# Designing an antibody Fv against a bacterial virulence protein

Target, a bacterial virulence protein: MIKSIDHIVLTAQNIEQTITFYCDVLEMQLETFAPPDGSPARQALKFGNQKINLHDAKAPYVPHAKNPTSGAIDICFLSDLSIQEWIKRFGSHNIPIENGPVQKTGATGPLMSIYVRDPDGSLIEISNQI

Starting Fv (heavy chain H: and light chain L:, each numbered sequentially): VH: QVQLVQSGAEVKKPGASVKVSCKASGYTFTDYSYNWVRQAPGQGLEWMGWIFEKADLIDYAQKVQGRVTMTADTSTSTAYMDLRSLRSDDTAVYYCARGDILLESNALDVWGQGTTVTVSS VL: DIVMTQTPLSLSVTPGQPASISCKSSQSLLTHDGITYLYWYLQKPGQPPQLLIYEGSKRASGVPDRFSGSGSGTDFTLKISRVEAEDVGIYYCMQSKLMPITFGQGTKVEIK

All structures and shifts in binding are computed predictions, unconfirmed by measurement.

## H:Leu57Ile and H:Ser105Asn

H:Leu57 in CDR-H2 rests against target Pro101 and Met112; H:Ser105 in CDR-H3 has no steady contact. What would you anticipate from these changes?

Result: Essentially no change in predicted binding, so the starting design remains the incumbent. H:Ile57 keeps both contacts and adds target Gln84, while H:Leu102 settles against target Gln103. Leucine's equally hydrophobic isomer seems tolerated.

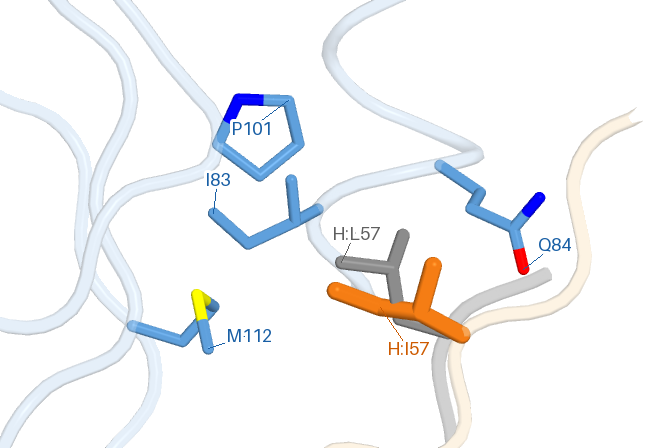
H:Leu57Ile, old side chain gray and new orange, with target Ile83, Gln84, Pro101 and Met112 in blue. Each close-up shows one of several predicted models, with close polar atoms joined by dashes; the description keeps to bonds found in a majority of the models.

## L:Thr31Ala, L:Asp33Tyr and L:Tyr37Thr

In CDR-L1, L:Thr31 touches target Asn99, L:Asp33 forms a salt bridge with target Lys104, and L:Tyr37 meets target Val102. Is this mutant likely to hurt binding?

Result: Yes, predicted binding suffers, and no reliable complex emerges. Neutral tyrosine cannot keep the salt bridge, and the two smaller side chains may sacrifice packing.

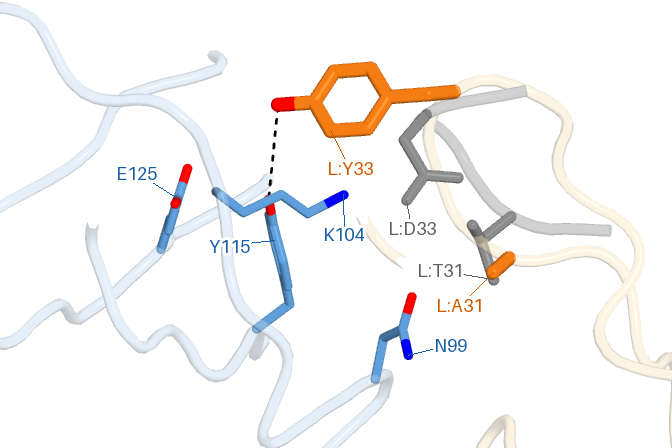
L:Asp33Tyr and L:Thr31Ala with target Asn99, Lys104, Tyr115 and Glu125.

## H:Leu57Ile and H:Ile101Val

H:Leu57 contacts target Pro101 and Met112, and H:Ile101 in CDR-H3 meets target Gln103. How do these changes affect binding strength?

Result: Computed strength is about the same, and the incumbent stays. H:Ile57 keeps only target Met112. H:Val101 still reaches target Gln103, suggesting that isoleucine's extra carbon is dispensable.

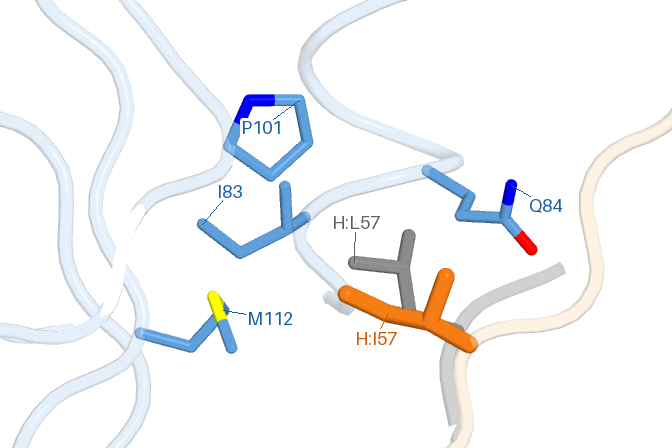
H:Leu57Ile with target Ile83, Gln84, Pro101 and Met112.

## H:Lys54Asn, L:Asp33Glu and L:Leu98Phe

H:Lys54 in CDR-H2 grazes target Ile130, L:Asp33 pairs with target Lys104, and L:Leu98 in CDR-L3 lies against target Ile97, Glu98 and Asn99. What outcome would you expect?

Result: A predicted decline, with the binder's placement uncertain. Glutamate keeps the charge but may be too long, or the rigid phenyl ring may fit poorly.

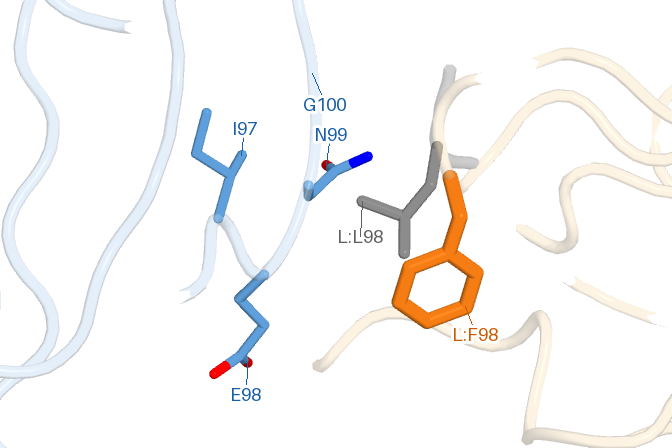
L:Leu98Phe overlaid on the incumbent's pose, with target Ile97 through Gly100.

## H:Leu57Phe and H:Glu104Asp

H:Leu57 touches target Pro101 and Met112, while H:Glu104 in CDR-H3 lies against target Lys104. Would these changes harm the interaction?

Result: No, the modelled interaction is about as strong, and the incumbent stays. H:Phe57 meets target Ile83, Gln84 and Pro101, and H:Asp104 retains target Lys104. Target Pro101 trades H:Trp50 for L:Met99, H:Ala55 leaves target Met112, and both H:Lys54 and H:Ala55 engage target Ile130. Gains and losses may cancel.

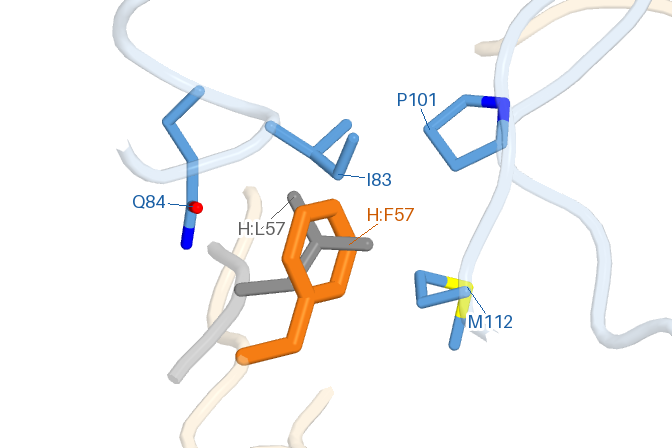
H:Leu57Phe with target Ile83, Gln84, Pro101 and Met112.

## H:Leu57His, H:Ile58Thr and L:Leu98Tyr

H:Leu57 covers target Pro101 and Met112, the H:Ile58 backbone hydrogen-bonds to target Gln84, and L:Leu98 touches target Ile97 through Asn99. What do you anticipate for this mutant?

Result: A decline in predicted binding, without a dependable structure. All three replacements are more polar, which may weaken hydrophobic packing.

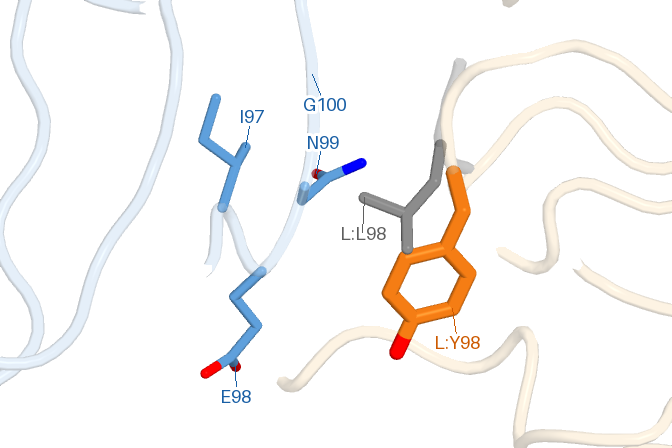
L:Leu98Tyr overlaid on the incumbent's pose, with target Ile97 through Gly100.

## H:Asp100Asn and H:Leu102Pro

In CDR-H3, H:Asp100 has no lasting contact, and H:Leu102 only brushes target Gln103. What is this pair's impact on binding strength?

Result: Predicted strength increases, and this mutant becomes the incumbent. Neither new residue adds a contact, but H:Glu104 now meets target Gln103, and H:Asn106 hydrogen-bonds to the backbone of target Pro101. Removing a charge or stiffening the loop with proline may position these neighbors better.

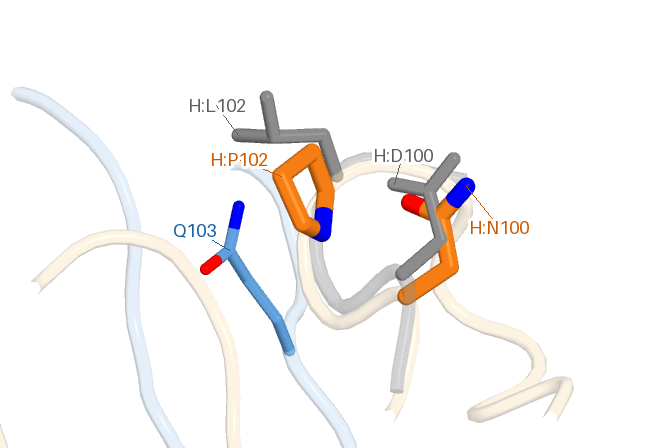
H:Leu102Pro and H:Asp100Asn with target Gln103.

## H:Asp56Ser, H:Leu57Ile and L:Leu98Phe

H:Asp56 in CDR-H2 skims target Gln84. H:Leu57 now touches target Ile83, Gln84, Pro101 and Met112, and L:Leu98 meets target Ile97 and Asn99. Are these changes likely to hurt?

Result: Yes, predicted binding is far weaker, and the pose is unresolved. Because H:Leu57Ile is tolerated in earlier mutants, suspicion falls on the aromatic ring or the lost aspartate.

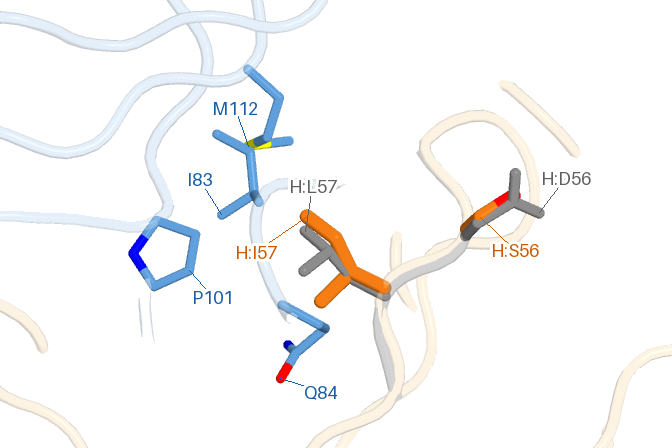
H:Leu57Ile and H:Asp56Ser with target Ile83, Gln84, Pro101 and Met112.

## H:Ile58Tyr and H:Ile101Tyr

H:Ile58 bonds through its backbone to target Gln84, and H:Ile101 sits against target Gln103 and Met112. What do two tyrosines do to binding strength?

Result: Computed strength falls sharply. There is no trustworthy complex to inspect, but either bulky ring could crowd the interface or distort its loop.

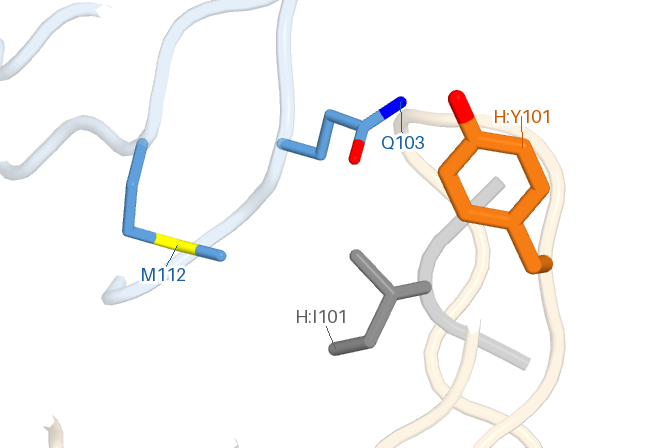
H:Ile101Tyr overlaid on the incumbent's pose, with target Gln103 and Met112.

## L:His32Trp, L:Lys97His and L:Leu98Thr

L:His32 in CDR-L1 contacts target Tyr115 and Leu123. In CDR-L3, the L:Lys97 backbone hydrogen-bonds to target Asn99 and Gly100, while L:Leu98 touches target Ile97 and Asn99. What outcome do you foresee?

Result: A large predicted decline, with no reliable placement. Tryptophan may be too big, and the CDR-L3 changes could disturb the backbone pairing.

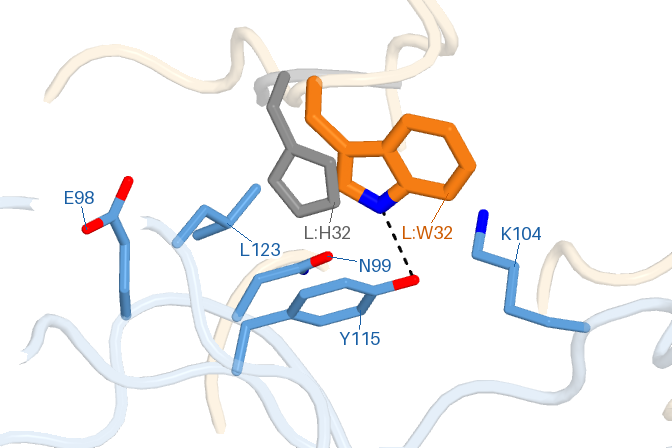
L:His32Trp with target Glu98, Asn99, Lys104, Tyr115 and Leu123.

## L:Lys97His and L:Leu98Tyr

L:Lys97 and L:Leu98 together hold target Ile97, Asn99 and Gly100. Does changing just these two damage the interaction?

Result: Yes, modelled binding is much weaker, and the pose is again uncertain. Altering CDR-L3 is enough, perhaps because these side chains support its hydrogen-bonding shape.

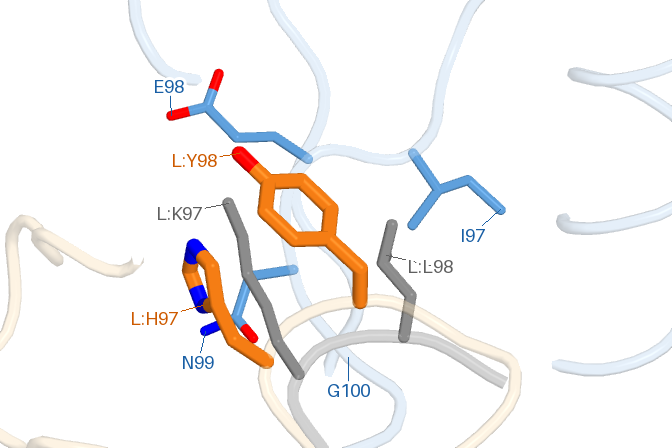
L:Lys97His and L:Leu98Tyr with target Ile97 through Gly100.

## H:Leu57Ile, L:Tyr37Ser and L:Leu98Ile

H:Leu57 contacts target Ile83, Gln84, Pro101 and Met112; L:Tyr37 meets target Asn99 and Val102; L:Leu98 touches target Ile97 and Asn99. How does binding strength respond to these changes?

Result: Predicted strength drops steeply, leaving no credible pose. Serine probably cannot fill tyrosine's space, and even isoleucine's different branching may not suit CDR-L3.

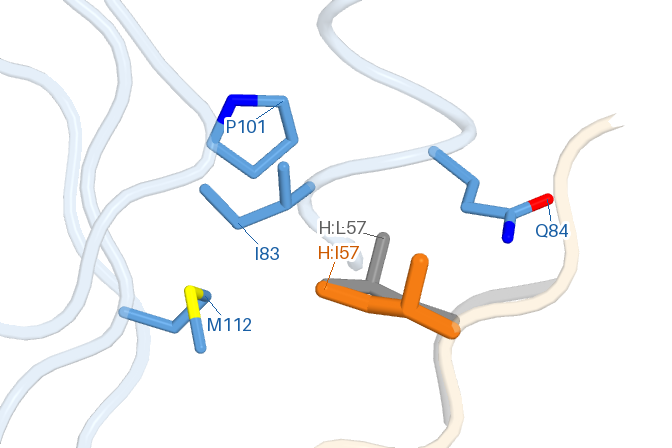
H:Leu57Ile with target Ile83, Gln84, Pro101 and Met112.

## H:Phe52Asp, H:Asp56Gly and L:Thr31Val

H:Phe52 in CDR-H2 covers target Met112 and Ile130, H:Asp56 grazes target Gln84, and L:Thr31 meets target Asn99. What would you expect here?

Result: A decline in computed binding. H:Asp52 only brushes target Met112, while H:Gly56 and L:Val31 keep their predecessors' contacts. H:Glu104 loses target Gln103, and L:Met99 gains target Pro101. Replacing a ring with a charge beside hydrophobic residues is the likeliest cause.

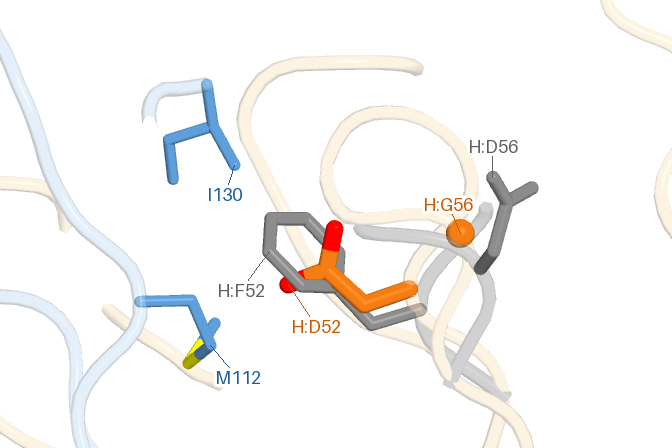
H:Phe52Asp and H:Asp56Gly with target Met112 and Ile130.

## H:Ile101Val, H:Leu103Arg and H:Ser105Asn

In CDR-H3, H:Ile101 touches target Gln103 and Met112, whereas H:Leu103 and H:Ser105 lack steady contacts. Is this mutant likely to impair binding?

Result: No, it is predicted to help and becomes the incumbent. H:Val101 keeps only target Gln103, H:Arg103 finds no steady partner, H:Asn105 skims target Val102, and L:Tyr37 loses that valine. These contacts do not explain the gain.

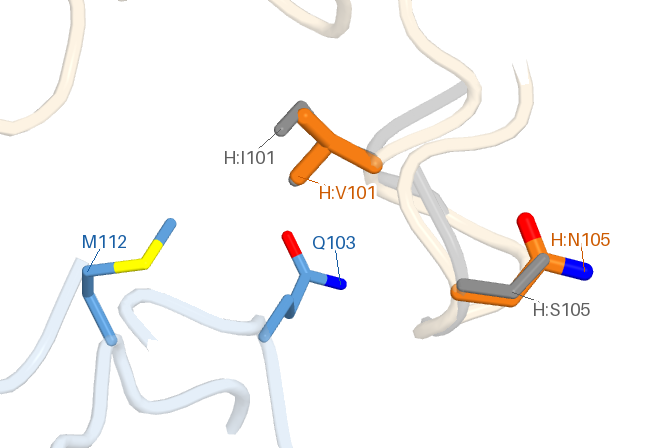
H:Ile101Val and H:Ser105Asn with target Gln103 and Met112.

## H:Glu104His and H:Asn106Trp

H:Glu104 lies against target Gln103 and Lys104 and hydrogen-bonds to target Thr105. H:Asn106 bonds to the backbone of target Pro101. What impact do these CDR-H3 changes have?

Result: Predicted binding strength decreases greatly. H:Trp106 keeps the bond and adds packing with target Pro101 and Met112, and L:Tyr37 regains target Val102. However, H:His104 holds no steady contact, and H:Phe52 loses target Ile130. Losing glutamate's polar interactions plausibly outweighs the added packing.

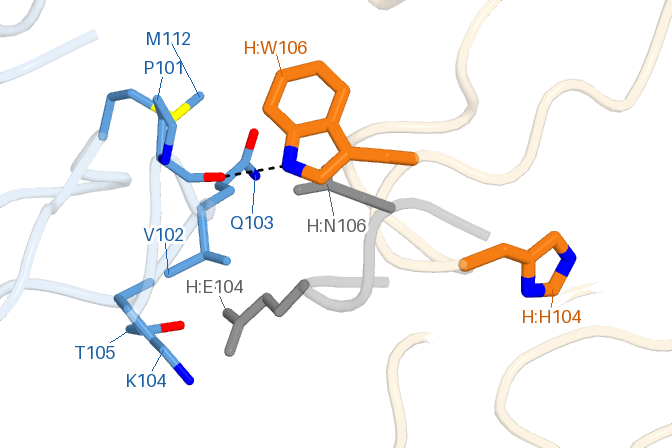
H:Asn106Trp and H:Glu104His with target Pro101 through Thr105 and Met112.

## H:Glu53Leu, H:Leu57Ile and L:Ala60Glu

H:Glu53 in CDR-H2 and L:Ala60 in CDR-L2 have no steady contacts; H:Leu57 meets target Ile83, Gln84, Pro101 and Met112. What outcome would you anticipate?

Result: A predicted improvement, making this the incumbent. H:Ile57 keeps all but target Ile83, while H:Leu53 and L:Glu60 find no steady partners. The contacts leave the gain unexplained; loop shape or charge distribution may contribute.

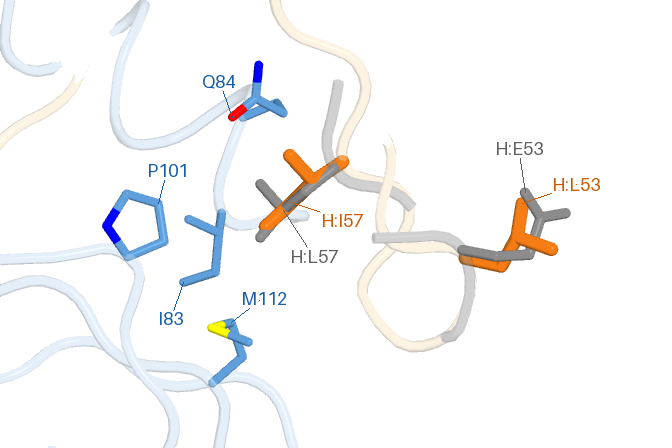
H:Leu57Ile and H:Glu53Leu with target Ile83, Gln84, Pro101 and Met112.

## What the predictions favor

The best design carries H:Glu53Leu, H:Leu57Ile, H:Asp100Asn, H:Ile101Val, H:Leu102Pro, H:Leu103Arg, H:Ser105Asn and L:Ala60Glu. Its predicted binding is far better than the starting design's, with moderate confidence in the interface.

Final Fv: VH: QVQLVQSGAEVKKPGASVKVSCKASGYTFTDYSYNWVRQAPGQGLEWMGWIFLKADIIDYAQKVQGRVTMTADTSTSTAYMDLRSLRSDDTAVYYCARGNVPRENNALDVWGQGTTVTVSS VL: DIVMTQTPLSLSVTPGQPASISCKSSQSLLTHDGITYLYWYLQKPGQPPQLLIYEGSKRESGVPDRFSGSGSGTDFTLKISRVEAEDVGIYYCMQSKLMPITFGQGTKVEIK

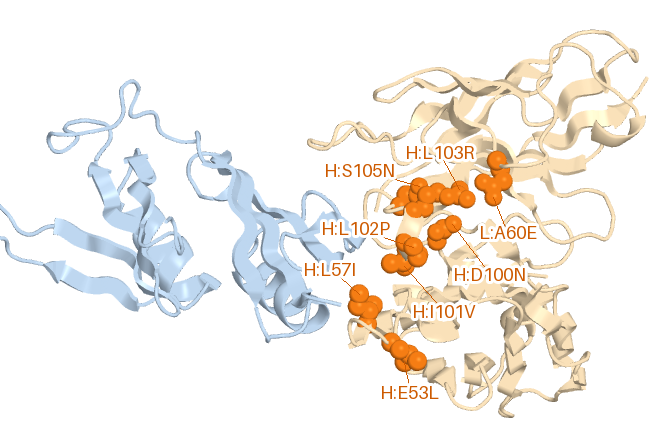
The final complex, target pale blue and binder pale orange, with changed side chains as orange spheres.

The predictions favor hydrophobic cover over target Pro101, Met112 and Ile130, supplied by aromatic H:Trp50 and H:Phe52 and a nonpolar residue at H:57. They favor a compact aliphatic residue at H:101, acids at H:104 and L:33 beside target Lys104, and H:Asn106 bonding to the target backbone. L:His32, L:Tyr37 and L:Leu98 add packing, while H:Ile58 and L:Lys97 provide backbone hydrogen bonds.

They discourage a charge at H:52, tyrosines at H:58 and H:101, shrinking L:Tyr37, removing either acid and replacing L:Leu98, although no change is tested alone. Every predicted gain includes changes at loop positions with little direct contact, making these promising places to vary while the main contacts are preserved.